The target is a DZANK-type domain-containing protein from Paenibacillus, possibly just one domain of it. Its site combines strands carrying several hydrophobic side chains with neighbouring loops and part of a helix.

Target sequence: MSDKKKEKLVCVRCGFVTDDSDNYCIDCGAPLKNKCTKKASPLHGGCSKLNKPEAKYCAACGEKTTFHVWGLL

Starting binder, a nanobody: QVQLQESGGGLVQAGGSLRLSCAASGRTDSIDRYGWFRQAPGKEREFVAAIAWRSGNAYDADSVKGRFAISRDNAKNTVYLQMNSLKPEDTAVYYCAAQSRIATTLRLSDFDYWGQGTQVTVSS

Predicted complex (target, then binder):
Amino acid sequence: MSDKKKEKLVCVRCGFVTDDSDNYCIDCGAPLKNKCTKKASPLHGGCSKLNKPEAKYCAACGEKTTFHVWGLL
Amino acid sequence: QVQLQESGGGLVQAGGSLRLSCAASGRTDSIDRYGWFRQAPGKEREFVAAIAWRSGNAYDADSVKGRFAISRDNAKNTVYLQMNSLKPEDTAVYYCAAQSRIATTLRLSDFDYWGQGTQVTVSS
């Protein structure tokens, strides 16, 4: 099969479907990916782990996830 | 805890139309999205269309775009698939499916509940 499987992302807020290259829903503005929100600081590195859509806290570092911060859970 | 019941399948001539229905019952208040999938003999089950329950946003696979339309009736907890301009290649068992959890994809594994399927046969 020469065609690669094209992954579609679904906005958890409005249900708009788009390609996996977008970071925010072009219909409603919500984030499409549930990344960790831990920011880098002089004392430690940040975290950008992509978490499961249902995760309230990052599996790697325990900080709130993007979906949690946006109230999407 | 959610049951899905498909109906409306049958035998139809190429170029014809059918409307499939999927009635949902049980604990449906947590369903985020309904979808239709299909499986032809010897092929893997494939995505056809999905609808976000609360917003009504619909999405159709490229292979059926312009010919099929998914819709919903909130009061009846029912999802429809209107199939127009049917071709022999649309012959398949059609399955209704539901996502009862937050998901970011339309993969088969992201749908929690499935109906038993309804046969659609399109003769040439």
């Amino acid at each position: 099969m020469s065609d690669k499987k094209k992954e579609k992302l679904v906005c958890v807020r409005c249900g708009f479907v788009t390609d996996d290259s977008d970071n925010y829903c072009i219909d409603c503005g919500a984030p499409l990916k549930n990344k960790c929100t831990k920011k880098a600081s002089p004392l430690h590195g940040g975290c950008s782990k992509l978490n499961k859509p249902e995760a309230k806290y990052c599996a790697a570092c325990g900080e709130k996830t993007t979906f949690h911060v946006w109230g999407l859970l | 805890q959610v049951q899905l019941q498909e109906s409306g399948g049958g035998l139809v001539q190429a170029g014809g139309s059918l409307r499939l229905s999927c009635a949902a019952s049980g604990r449906t208040d947590s369903i985020d999205r309904y979808g239709w999938f299909r499986q032809a003999p010897g092929k893997e089950r494939e995505f056809v269309a999905a609808i976000a329950w609360r917003s009504g946003n619909a999405y159709d696979a490229d292979s059926v775009k312009g010919r099929f339309a998914i819709s919903r009736d909130n009061a009846k907890n029912t999802v429809y698939l209107q199939m127009n301009s049917l071709k022999p290649e649309d012959t398949a068992v059609y399955y209704c499916a539901a996502q009862s959890r937050i998901a970011t994809t339309l993969r088969l594994s992201d749908f929690d509940y499935w109906g038993q399927g309804t046969q659609v046969t399109v003769s040439s």

All structures and binding effects here are computed, and none is measured. Numbering is sequential along each chain, without an antibody scheme. Each candidate modifies the parent sequence, the best binder so far.

## Candidate 1

Problem: Suppose Leu106→Arg enters the binder's CDR3. What happens to binding?

Solution: It is predicted to weaken sharply. Leu106 rests against target Val10 and Val17, whereas the variant cannot be placed reliably. A charge probably suits this hydrophobic patch poorly.

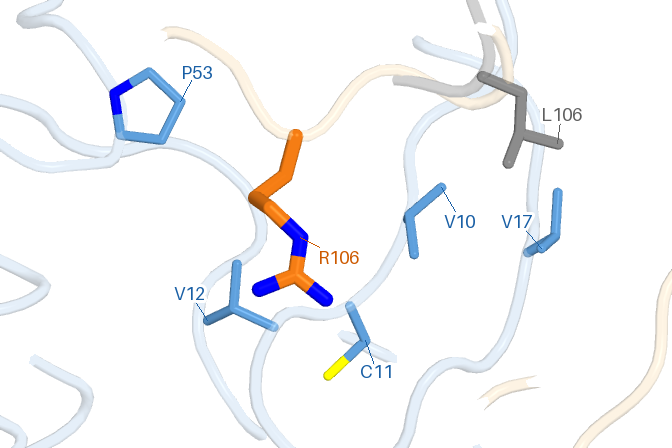
Leu106→Arg overlaid on the parent's pose near target Val10 and Val17, with the old side chain gray, the new orange and target residues blue. Dashes in these pictures mark polar contacts in a single prediction; some don't hold up in repeat predictions, and the text doesn't count them.

## Candidate 2

Problem: Does Thr105→Asp, in CDR3, improve binding?

Solution: No, predicted binding is far worse. Thr105 touches target Glu7, and with aspartate no dependable pose emerges. Repulsion between the two acids is a plausible cause.

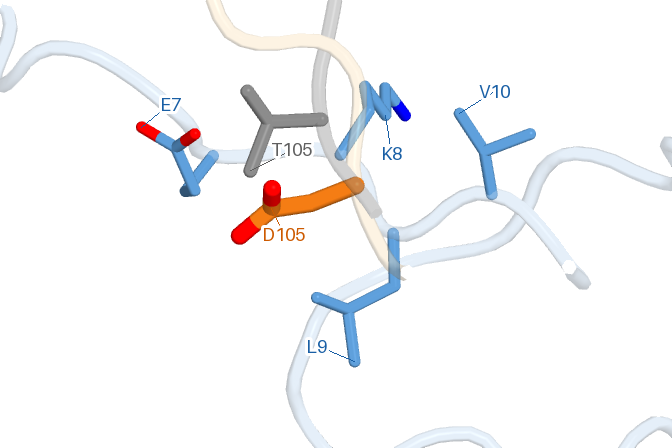
Thr105→Asp overlaid on the parent's pose beside target Glu7 to Val10.

## Candidate 3

Problem: Arg101→Gly, in CDR3: gain, loss or wash?

Solution: A predicted wash, so the parent stays. The salt bridge to target Glu54 disappears and glycine supplies no replacement, suggesting that this ion pair contributes little overall.

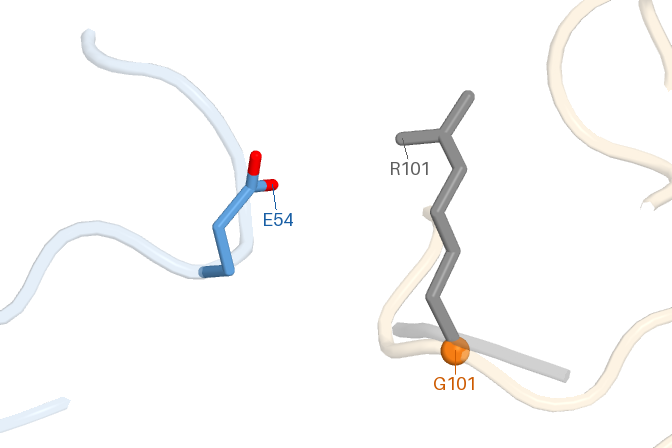
Arg101→Gly with target Glu54.

## Candidate 4

Problem: What if CDR1 receives Asp32→Asn?

Solution: Binding likely improves, and this becomes the parent sequence. The substitution removes a negative charge, but neither residue keeps contact with the target, so the contacts leave the gain unexplained.

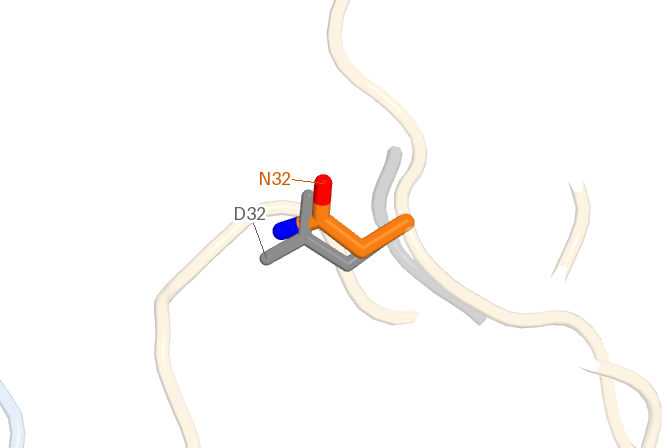
Asp32→Asn, with no target residue near enough to draw.

## Candidate 5

Problem: Does Arg33→Gln + Gln99→Arg + Ile102→Pro help?

Solution: Yes, predicted binding rises, and all three carry forward. In CDR1, Arg33 lies against target Val10, while glutamine only grazes Val10 and Gly15. In CDR3, Arg99 brushes Val10, where Gln99 has no lasting contact. Pro102 keeps isoleucine's contacts with target Pro53 and Leu73 but trades Val12 for Glu54. Binder Ser55 also settles against target Cys14. Proline may stiffen the loop, though no single substitution can take the credit.

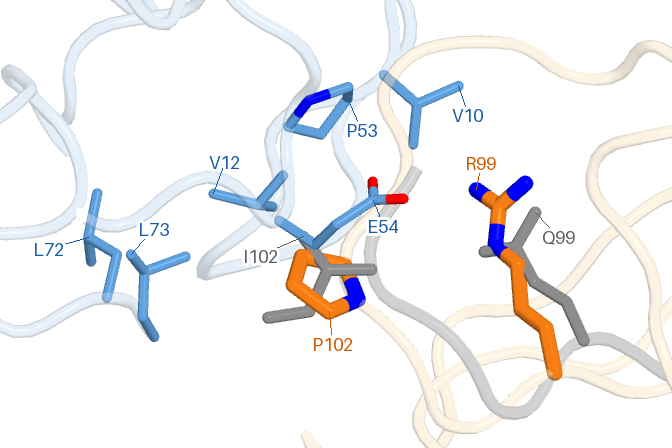
Ile102→Pro + Gln99→Arg near target Val10, Val12, Pro53, Glu54 and Leu73.

## Candidate 6

Problem: Ser100→Ala + Arg107→Lys + Leu108→Glu, all in CDR3: gain, loss or wash?

Solution: A wash in the prediction, and none is kept. Lysine preserves arginine's salt bridge to target Glu7, although binder Thr105 loses touch with that residue. Positions 100 and 108 engage the target neither before nor after.

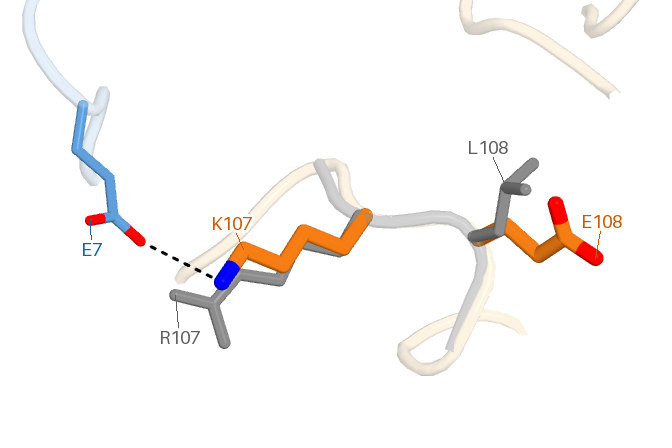
Arg107→Lys + Leu108→Glu with target Glu7.

## Candidate 7

Problem: Suppose we introduce Thr105→Tyr + Leu106→Met. How does binding respond?

Solution: It probably weakens, so the parent stands. Tyr105 reaches beyond target Glu7 to Lys8 and Leu9, and binder Pro102 gains target Val12. However, Met106 holds Val10 without leucine's Val17 contact, and binder Tyr59 loses target Lys8. Either substitution could be responsible.

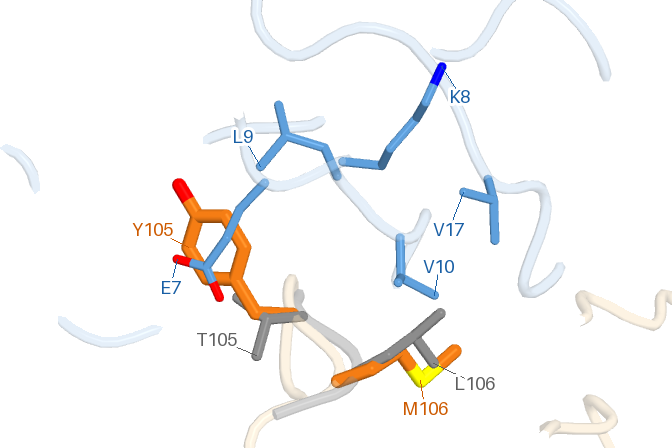
Thr105→Tyr + Leu106→Met beside target Glu7 to Val10 and Val17.

## Candidate 8

Problem: Does Ala52→Val, in CDR2, strengthen binding?

Solution: No, it is predicted to be much weaker. Ala52 sits against target Gly15, and the valine variant finds no convincing pose. So close to the target's backbone, there may be no room for a branched side chain.

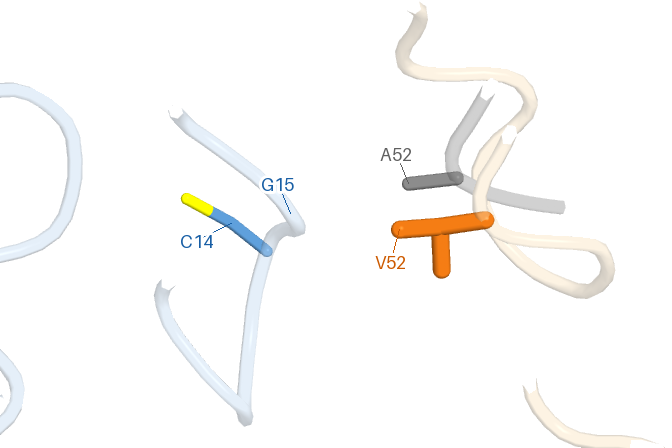
Ala52→Val next to target Cys14 and Gly15.

## Candidate 9

Problem: Arg107→Lys alone: gain, loss or wash?

Solution: A computed wash, leaving the parent in place. This time lysine only skims target Glu7, without arginine's salt bridge, and binder Thr105 again loses its Glu7 contact. The bridge appears dispensable in this parent.

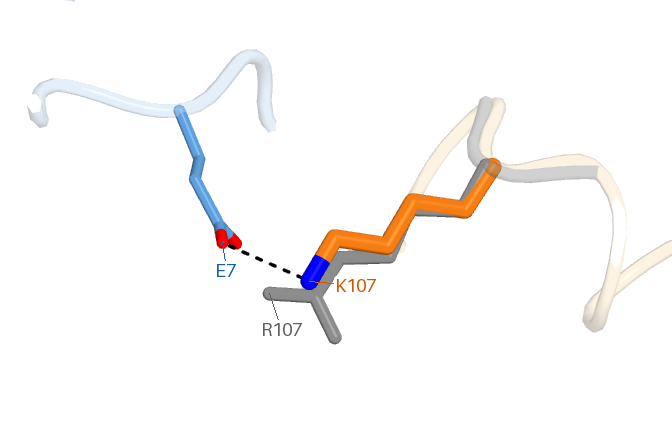
Arg107→Lys facing target Glu7.

## Candidate 10

Problem: What follows from Ile31→Thr + Leu108→Glu + Phe111→Tyr?

Solution: Probably little change in binding, and the parent stays. These CDR1 and CDR3 positions become more polar, but none holds the target in either form, which may explain the tolerance. Binder Thr105 slips away from target Glu7.

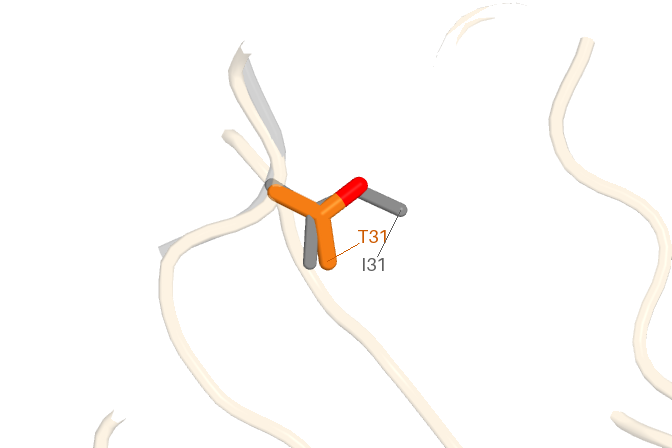
Ile31→Thr, with no target residue within drawing range.

## Candidate 11

Problem: Does Thr104→Tyr + Thr105→Phe improve binding?

Solution: Yes, predicted binding goes up, and this is the new parent sequence. Tyr104 retains threonine's backbone hydrogen bond with target Val10 and its contacts with Pro53 and Phe67. It adds contacts with Leu9, Lys33, Asn34 and Leu50, plus hydrogen bonds to the backbones of Asn34 and Asn51. Tyrosine seems to suit this spot by offering a broad ring with a polar tip.

Phe105 extends from target Glu7 across Lys8 and Leu9. Meanwhile, binder Pro102 trades target Leu73 for Val12, and binder Tyr59 loses target Lys8. The gain belongs to the two substitutions together.

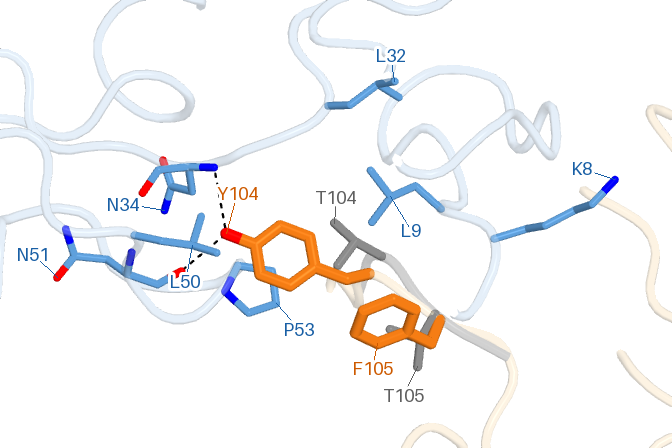
Thr104→Tyr + Thr105→Phe among target Lys8, Leu9, Asn34, Leu50, Asn51 and Pro53.

## Candidate 12

Problem: Phe105→Leu: gain, loss or wash?

Solution: A large predicted loss. Leucine keeps target Glu7 but gives up Lys8 and Leu9. Hydrophobicity alone seems insufficient, and in this parent the ring's reach probably matters.

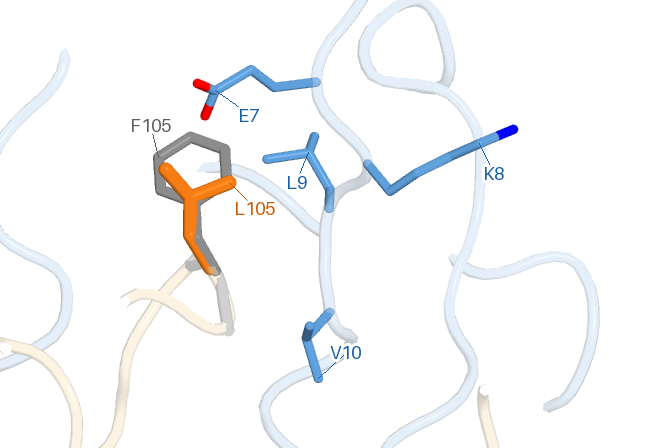
Phe105→Leu beside target Glu7 to Val10.

## Candidate 13

Problem: Suppose Tyr104→Phe + Phe105→Leu + Arg107→Gly arrive together. What happens?

Solution: Binding is expected to fall steeply. Phe104 keeps the backbone bond to target Val10 but loses Leu50 and the hydrogen bonds to Asn34 and Asn51. Leu105 only grazes target Lys8 to Val10, and Gly107 abandons Glu7. Since Phe105→Leu is very costly alone, we cannot tell what the missing hydroxyl costs.

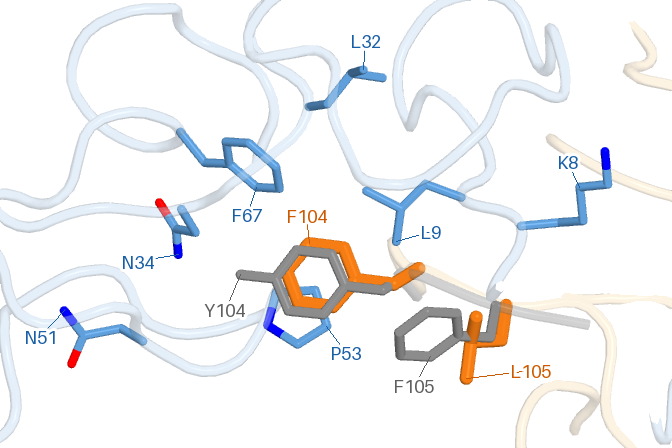
Tyr104→Phe + Phe105→Leu near target Leu9, Asn34, Asn51, Pro53 and Phe67.

## Candidate 14

Problem: Does Tyr104→Lys + Phe105→Leu help?

Solution: No, modelled binding is far worse, with no trustworthy pose. Lysine would put a charge where tyrosine meets target Leu9, Pro53 and Phe67, which is plausibly unfavorable, but Leu105 again clouds the attribution.

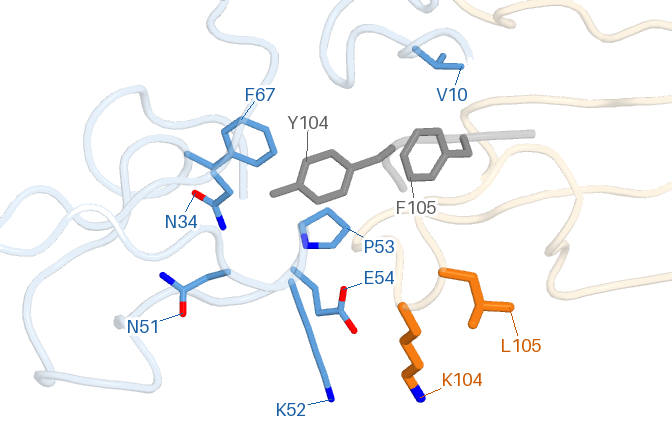
Tyr104→Lys + Phe105→Leu overlaid on the parent's pose near target Val10, Asn34, Pro53 and Phe67.

## Candidate 15

Problem: Ser55→Arg + Tyr104→Gln: gain, loss or wash?

Solution: A heavy predicted loss. In CDR2, Arg55 still touches target Cys14 but exchanges serine's hydrogen bond to that backbone for a salt bridge to Asp27. Gln104 keeps the Val10 bond and Pro53 contact and bonds to the backbone of target Leu32, yet loses tyrosine's other partners. Binder Tyr59 regains target Lys8. The new contacts apparently cannot repay the losses, though neither substitution is tested alone.

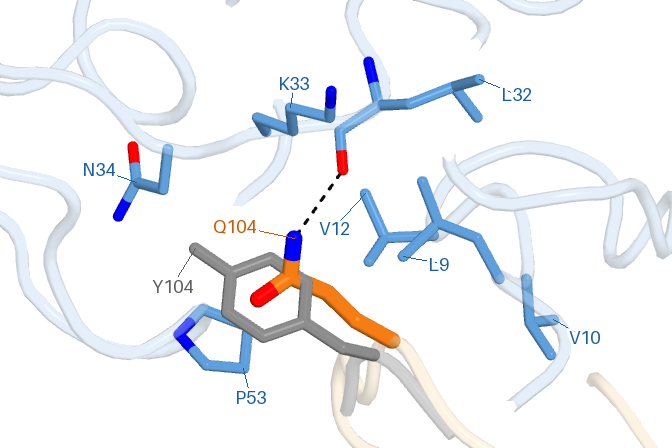
Tyr104→Gln near target Val10, Leu32 and Pro53.

## Candidate 16

Problem: What if we introduce Tyr59→Ile + Tyr104→Val + Phe105→Gly?

Solution: Binding likely weakens greatly, and the variant has no reliable placement. Three rings go at once: Tyr59 of CDR2 from target Val17, and the CDR3 pair from around target Leu9. The smaller replacements probably cover too little surface.

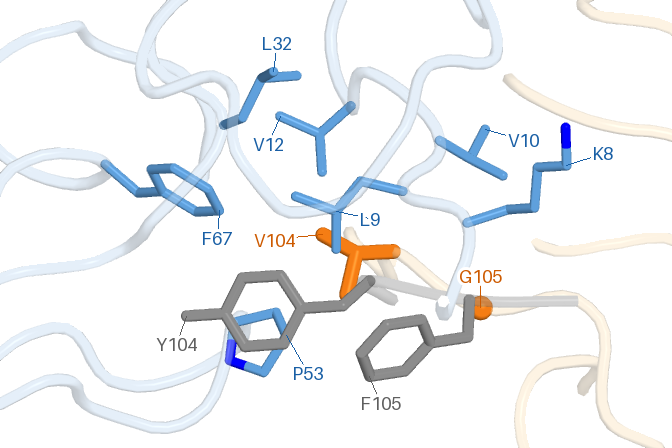
Tyr104→Val + Phe105→Gly overlaid on the parent's pose near target Lys8, Leu9, Pro53 and Phe67.

## What the target wants

The best design is candidate 11, carrying Asp32→Asn + Arg33→Gln + Gln99→Arg + Ile102→Pro + Thr104→Tyr + Thr105→Phe. Its predicted binding is far better than the starting binder's, with moderate confidence in the modelled interface.

Final sequence: QVQLQESGGGLVQAGGSLRLSCAASGRTDSINQYGWFRQAPGKEREFVAAIAWRSGNAYDADSVKGRFAISRDNAKNTVYLQMNSLKPEDTAVYYCAARSRPAYFLRLSDFDYWGQGTQVTVSS

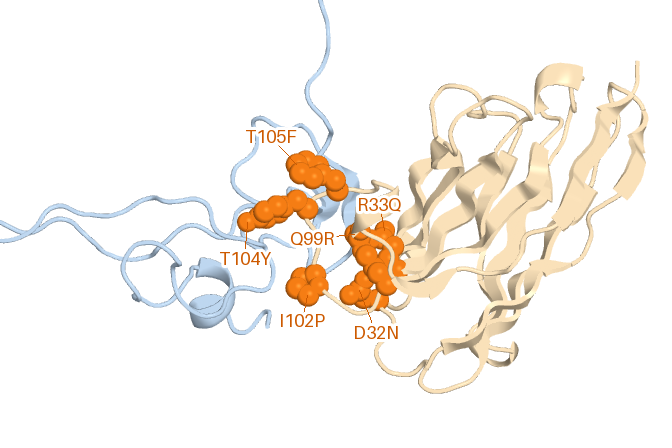
The final complex, with the target pale blue, the binder pale orange and side chains that differ from the start as orange spheres.

The predictions favor an interface centred on CDR3. Tyrosine at binder position 104 pairs its backbone with target Val10, lies among Leu9, Pro53 and Phe67, and hydrogen-bonds to the backbones of Asn34 and Asn51. Beside it they favor phenylalanine at 105, spanning target Glu7 to Leu9, and leucine at 106, against Val10. Pro102, covering target Val12, Pro53 and Glu54, and Asn32 accompany predicted gains for less certain reasons.

In CDR2, the favored design keeps a small alanine at 52, polar Ser55 and Asn57 bonded to the backbone of target Cys14, and Tyr59 on target Val17. Asn57 also meets target Phe16 and Asp27. The salt bridges from binder positions 101 and 107 seem to matter less.

The predictions argue against valine at binder position 52, aspartate or leucine at 105, and arginine at 106. Replacing Tyr104 also looks risky, although every such candidate carries other substitutions.